Ranking minibinder variants against an SRPBCC family protein

The target is an SRPBCC family protein.

Target sequence: MTVHYVKPAIAVFDATPERLFQYMSAGNHRHLAFKSHRLAGVAGNVVTLDAEVYNPDGTTFAMQVEHTLDPPRGIETRLTGGAFDGARFTHSYTPMGGRTKVDLEGDFPALPGMSDADTLKMIDGFFGVIFAEDTATLRHWS

Starting binder: SYEKKDEKVQKEYLKFVGKVPLSENKELALEGYMVLVDLIIAVKNGEKPSKELEKRKEEKEKALEKNFPEFKEIVDIILS

In silico complex, binder last:
Amino acid sequence: MTVHYVKPAIAVFDATPERLFQYMSAGNHRHLAFKSHRLAGVAGNVVTLDAEVYNPDGTTFAMQVEHTLDPPRGIETRLTGGAFDGARFTHSYTPMGGRTKVDLEGDFPALPGMSDADTLKMIDGFFGVIFAEDTATLRHWS
Amino acid sequence: SYEKKDEKVQKEYLKFVGKVPLSENKELALEGYMVLVDLIIAVKNGEKPSKELEKRKEEKEKALEKNFPEFKEIVDIILS
Repeated sequence: MTVHYVKPAIAVFDATPERLFQYMSAGNHRHLAFKSHRLAGVAGNVVTLDAEVYNPDGTTFAMQVEHTLDPPRGIETRLTGGAFDGARFTHSYTPMGGRTKVDLEGDFPALPGMSDADTLKMIDGFFGVIFAEDTATLRHWS
Repeated sequence: SYEKKDEKVQKEYLKFVGKVPLSENKELALEGYMVLVDLIIAVKNGEKPSKELEKRKEEKEKALEKNFPEFKEIVDIILS
């Protein structure tokens, strides 16, 4: 069972699509929920990372992250492992007069024991945290 | 050094973030999270937080005290 999540304008970044793409695709781009990650492979425009990710209780799980890069227009991501095993989503970058609007859309597995509405709230909250971190980090990024 | 703090910050951050998705205070919590990231970056750069950042930190510590006590704990770890 999957839920479809659509969030136009989930974030607006103070950067051009080209700069935002460079930041999002940088090899050292890592969110705080990731204990570690490493490059597992590159095949054309597809980059695969092996990651160790924290659960809310402080334990960790393994996750593979596959990014299909479409510079400067966006990135498609596929997740293997964890609660969102099998998730596939795209964040698309649209210029807004020197800034960039990010639209997010994807299909996620329904979370066990959770309604679709609560699953969508969890997805929305997760990406809210992810993009808040990116907003703060990008302000300091050269 | 910040490297010793990194794992401890990540653990406390996860307690904070785990509450966010279903929280009535989601937008406030996300504002607090941006303060945490700004503080982490200042410390990593060997810089004191700016006067504006200190003000934002204090405002969020007060605003989040009841529902997200983890915020102050994380701030204390970052700045210790």

Every structure and outcome here is computed, and none rests on a binding measurement.

What does the mutation I40K do to the starting binder, the first template? Binder Ile40, in helix 2, only grazes target Leu32. The variant ranks worse and is dropped. It has no reliable modelled pose, but a charge may be unwelcome beside a leucine.

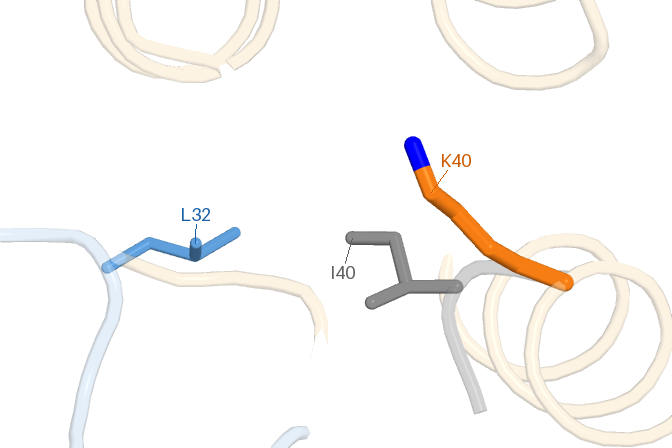
I40K near target Leu32, with the old side chain in gray, the new one in orange and the target's residue in blue. Here and below, any dashes link polar atoms that lie close in one sampled model; some don't hold up in repeat predictions, and the text doesn't count them.

How does Q10D fare? Binder Gln10, in helix 1, hydrogen-bonds to the target's Leu32 backbone and to Tyr54, which it also rests against. The predicted effect is negative, so Gln10 stays. No dependable pose emerges; aspartate is shorter and lacks glutamine's hydrogen-bond donor, so it probably cannot make the same bonds.

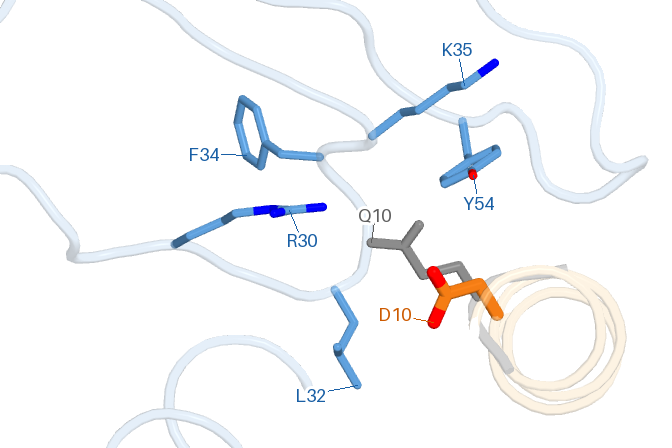
Q10D with target Arg30, Leu32, Phe34, Lys35 and Tyr54.

What about E7F together with I40L? Binder Glu7 has no lasting contact with the target, and Ile40 just brushes target Leu32. The pair scores below the template and is set aside. Its placement is uncertain, so contacts cannot tell which mutation is responsible.

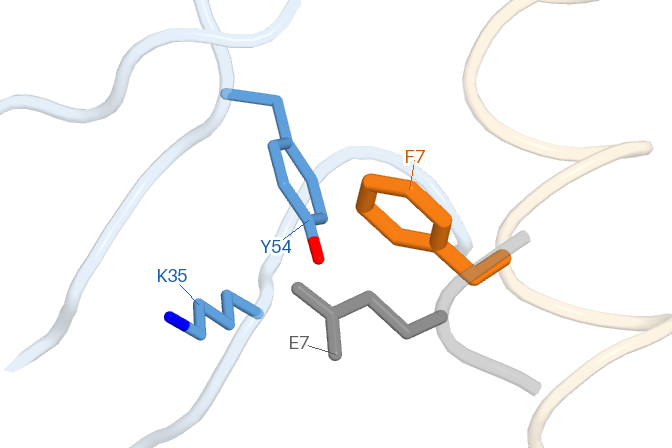
E7F near target Lys35 and Tyr54.

Does removing a hydroxyl with Y33F matter? Binder Tyr33, in helix 2, lies against target Val129, Ala132 and Glu133 and hydrogen-bonds to that glutamate. The variant ranks about level, and the template stands. Phe33 touches only Val129, while binder Tyr13 takes up a hydrogen bond to Glu133, which may compensate.

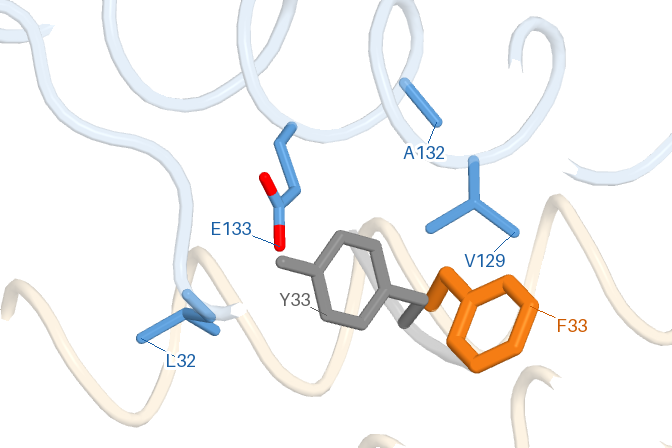
Y33F with target Leu32, Val129, Ala132 and Glu133.

What happens when Q10S is paired with P21W? Binder Gln10 bonds to target Leu32 and Tyr54, and Pro21, in the loop after helix 1, sits on target Met122 and Gly125. This variant underperforms in silico and is not kept. Its pose is unresolved. Serine may be too short, or tryptophan too bulky against the target helix.

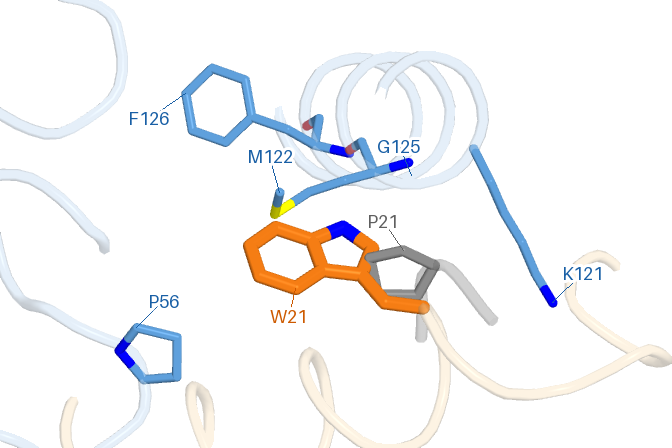
P21W with target Pro56, Lys121, Met122, Gly125 and Phe126.

What is the effect of D6G? Binder Asp6, in helix 1, has no regular partner on the target. The mutation is predicted to destabilize the complex and is discarded. There is no trustworthy pose to inspect, but flexible glycine may loosen the helix that carries binder Gln10.

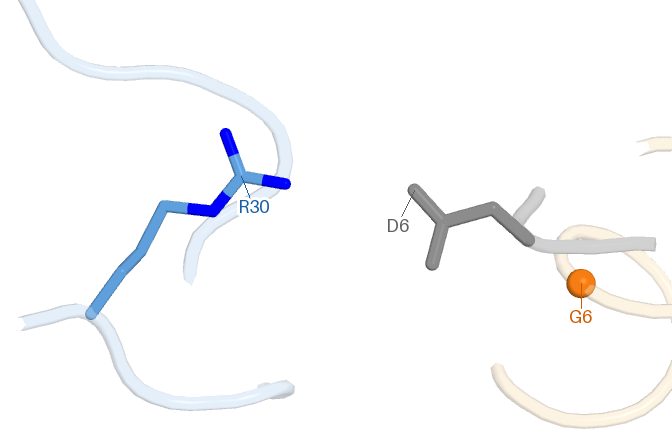
D6G near target Arg30.

How do P21F and L30Q do together? Binder Pro21 rests on target Met122 and Gly125, and Leu30, in helix 2, covers target Gly128 and Val129. The variant ranks worse, leaving the template unchanged. It cannot be placed with confidence. Losing proline's rigidity or putting a polar amide on a nonpolar patch could each be the cause.

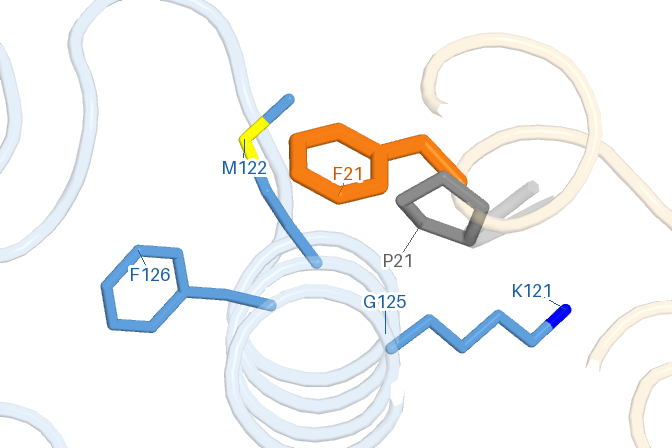
P21F with target Lys121, Met122, Gly125 and Phe126.

What follows from L14M with L22F? Binder Leu14, in helix 1, touches target Ala33 and Tyr54, and the loop residue Leu22 meets target Lys121 and Met122. The variant scores far above the template and replaces it. Met14 now lies against target Tyr54 and Pro56, and Phe22 adds target Asp118 to leucine's contacts. A flexible methionine and a broad ring plausibly fill these surfaces better, though neither can be credited alone.

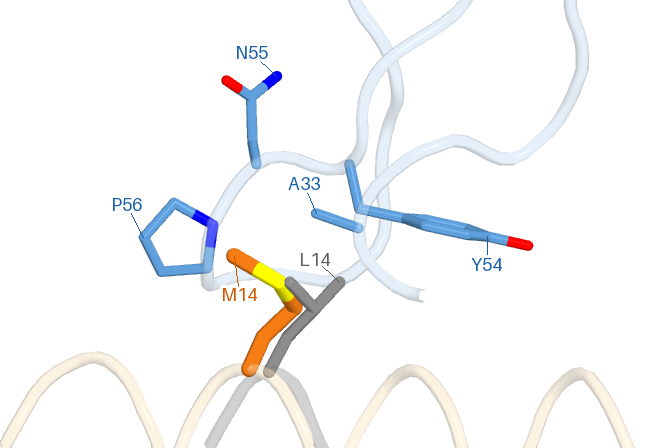
L14M with target Ala33, Tyr54, Asn55 and Pro56.

What does one more methylene do in D6E? Binder Asp6 still makes no persistent target contact. The predicted effect is large and positive, and Glu6 joins the template. It forms a salt bridge with target Arg30. Binder Gln10 regains a hydrogen bond to target Tyr54 lost in the previous step, and binder Tyr13 and Met14 gain contacts with target Val129 and Asn55, respectively. Glutamate favors helices more than aspartate or glycine does, so a steadier helix 1 may contribute, apart from any role of the charge.

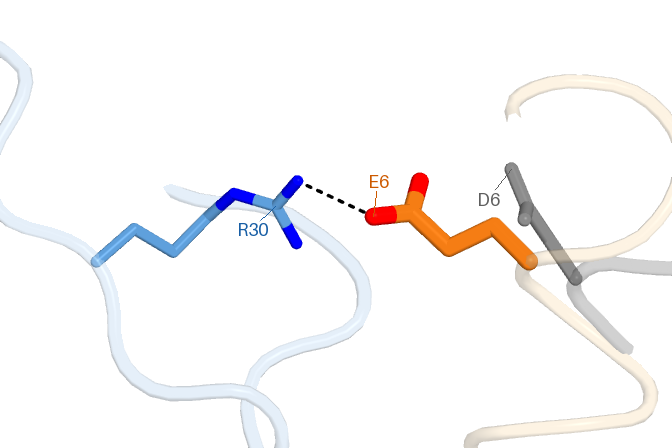
D6E near target Arg30.

How does the exchange of positive residues in K15R turn out? Binder Lys15, in helix 1, only skims target Pro56. The ranking hardly moves, and lysine stays. Arginine skims the same proline, suggesting that neither contributes much at this edge.

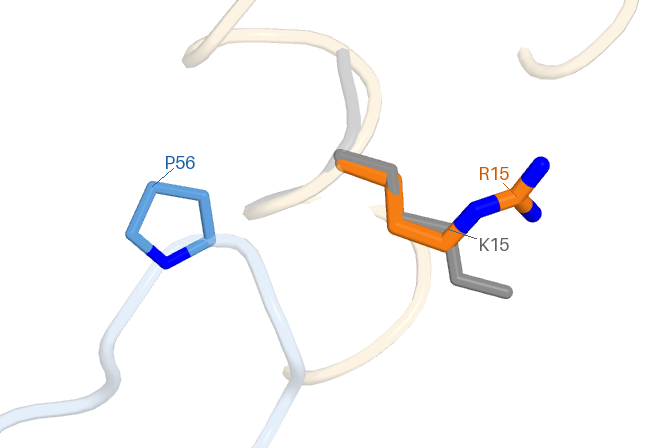
K15R near target Pro56.

What comes of combining P21R and M34H? Binder Pro21 contacts target Met122 and Gly125, and Met34, in helix 2, lies across target Ala132, Thr135 and Ala136. The variant ranks far worse and is dropped. Arg21 loses Gly125, His34 loses Ala136, and binder Gln10 no longer hydrogen-bonds to target Tyr54, although binder Tyr13 gains a bond to target Glu133. Both new side chains are more polar and may fit this flat helical face poorly, but their effects cannot be separated.

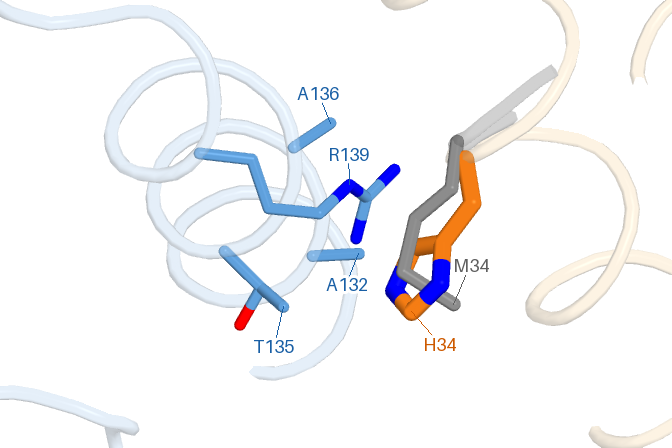
M34H with target Ala132, Thr135, Ala136 and Arg139.

What does E7F do by itself? In the current template, binder Glu7 lightly touches target Lys35 and Tyr54. The mutation is predicted to destabilize the complex greatly, so Glu7 remains. Phe7 settles on Tyr54, while binder Lys11 loses its contact there. The ring may displace a useful neighbor, and it also removes a negative charge near target Lys35.

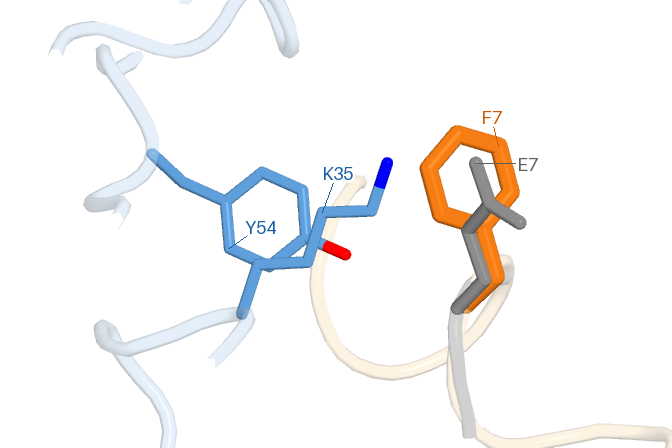
E7F beside target Lys35 and Tyr54.

Where does V9K with I41L rank? Binder Val9, in helix 1, makes no consistent target contact, while Ile41, in helix 2, leans on target His140. The pair scores far below the template and is not carried forward. Without a reliable pose, contacts offer no explanation. Lysine might disturb the binder's own packing, or leucine might fit the histidine less well.

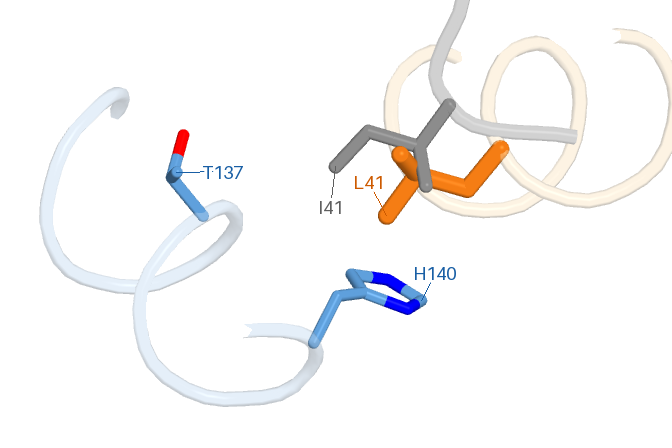
I41L near target Thr137 and His140, with the variant laid onto the template's pose.

What does a larger side chain do in I40W? Binder Ile40 now rests against target Leu32. The variant underperforms in silico, and the template holds. Trp40 keeps that contact and binder Ile41 reaches target Thr137, but binder Tyr13 leaves target Ala33. The bulky ring may shift how the helices sit.

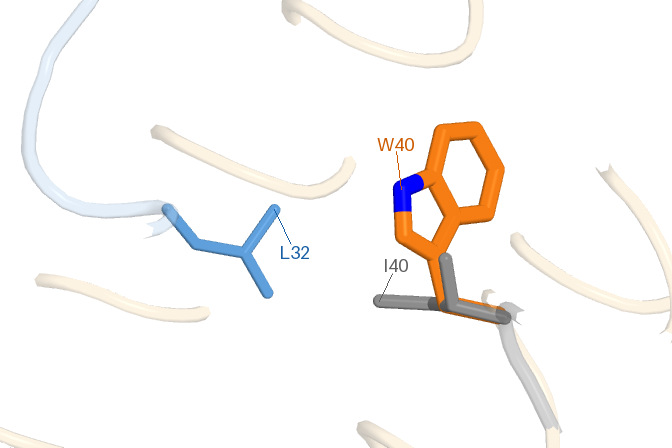
I40W near target Leu32.

And a smaller one, in I40V? The starting point is again binder Ile40 against target Leu32. The predicted effect is negative, so isoleucine stays. Valine no longer holds that contact. Taken with lysine and tryptophan, this suggests the position suits a nonpolar side chain of isoleucine's size and shape.

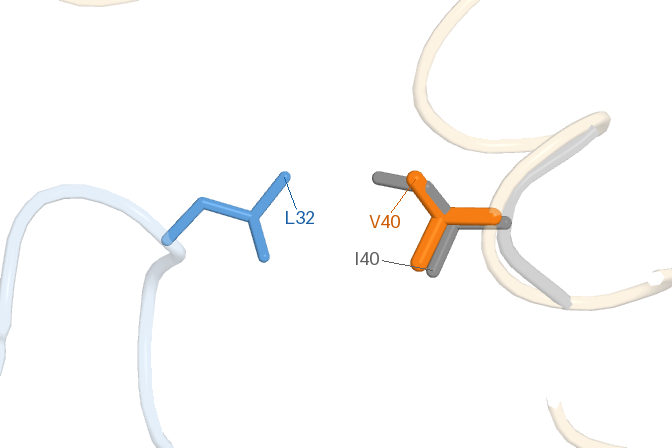
I40V near target Leu32.

How does replacing a ring in Y33V play out? Binder Tyr33 now touches target Leu32, Val129 and Glu133, with a hydrogen bond to the last. The variant ranks better and becomes the template. Val33 sits on target Ala132 and Glu133, binder Tyr13 takes over the hydrogen bond, and binder Val37 reaches target Thr137. Some helix 1 contacts go, including Gln10's bond to target Tyr54. Phenylalanine produces the same Tyr13 bond without a gain, so the likelier reason is that the smaller valine lets helix 2 settle closer.

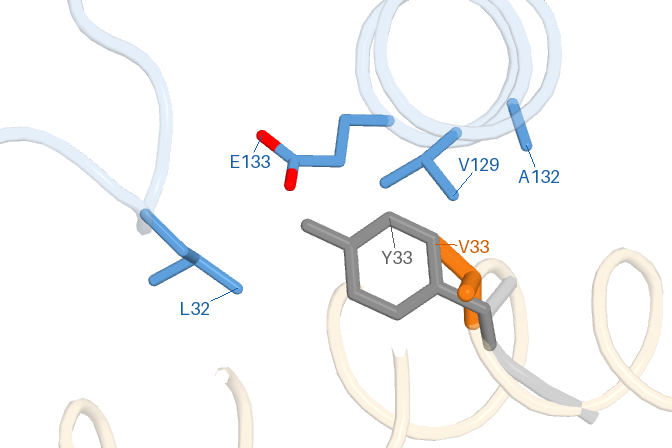
Y33V with target Leu32, Val129, Ala132 and Glu133.

What changes with K11Q? Binder Lys11, in helix 1, lies along target Tyr54 and Gly58. The variant scores on a par with the template and is not adopted. Gln11 retains only the Tyr54 contact, so the charge and the reach to Gly58 seem to matter little.

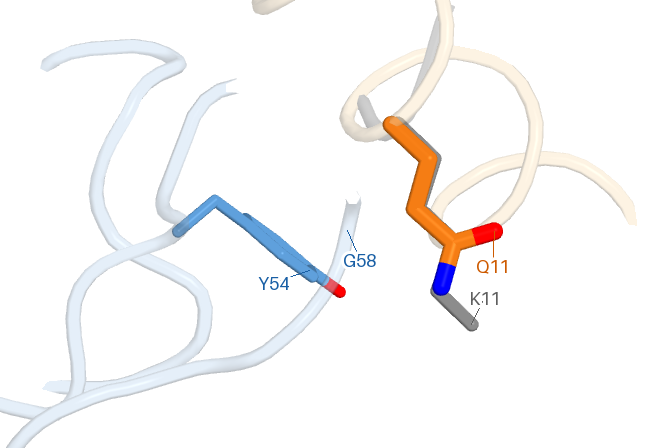
K11Q with target Tyr54 and Gly58.

What does E6Q do? Binder Glu6 forms the salt bridge with target Arg30. The predicted effect is about neutral, and Glu6 is retained. Gln6 has no stable target contact, so the bridge appears dispensable. The earlier gain over aspartate more likely reflects something glutamate and glutamine share, such as their preference for helices.

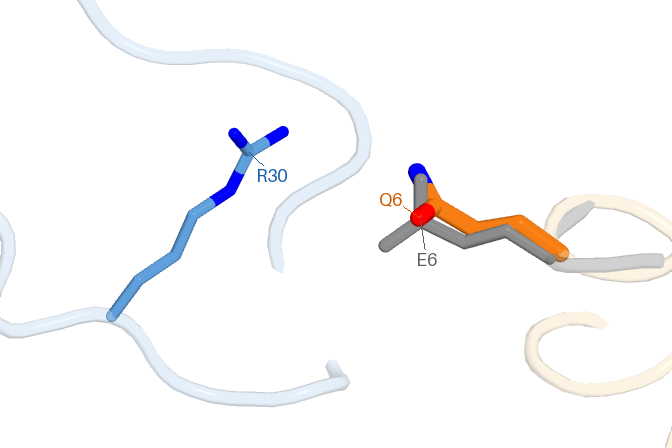
E6Q near target Arg30.

The best design overall carries D6E, L14M, L22F and Y33V. It ranks far better than the start, and its interface is predicted with confidence.

Final binder: SYEKKEEKVQKEYMKFVGKVPFSENKELALEGVMVLVDLIIAVKNGEKPSKELEKRKEEKEKALEKNFPEFKEIVDIILS

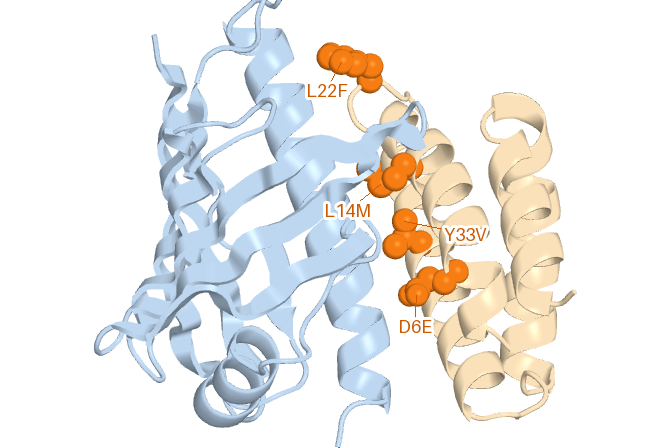
The final complex, with the target in pale blue, the binder in pale orange and the side chains that differ from the start as orange spheres.

The predictions favor a binder that covers the target's helical face with nonpolar side chains. Binder Pro21 and Phe22 lie around target Met122, binder Val17, Val20 and Leu30 meet target Val129, and binder Val33, Met34, Val37 and Ile41 continue from target Ala132 to His140. Valine suits position 33 better than the rings tried. In the model, binder Lys26 and Asp38 also pair with target Asp124 and Arg139, though no variant tests them.

Around target Leu32 and Tyr54, the predictions favor the binder's hydrogen-bonding Gln10, a medium-sized Ile40 and a flexible Met14, whose benefit is seen only alongside Phe22. Binder Tyr13 spans target Leu32 and Glu133, and binder position 6 does best with helix-friendly glutamate or glutamine. They disfavor glycine or aspartate at 6, phenylalanine at 7, aspartate at 10, and lysine, tryptophan or valine at 40. Replacing Pro21, making positions 30 or 34 polar, and V9K with I41L also look unfavorable, though that evidence comes only from paired mutations.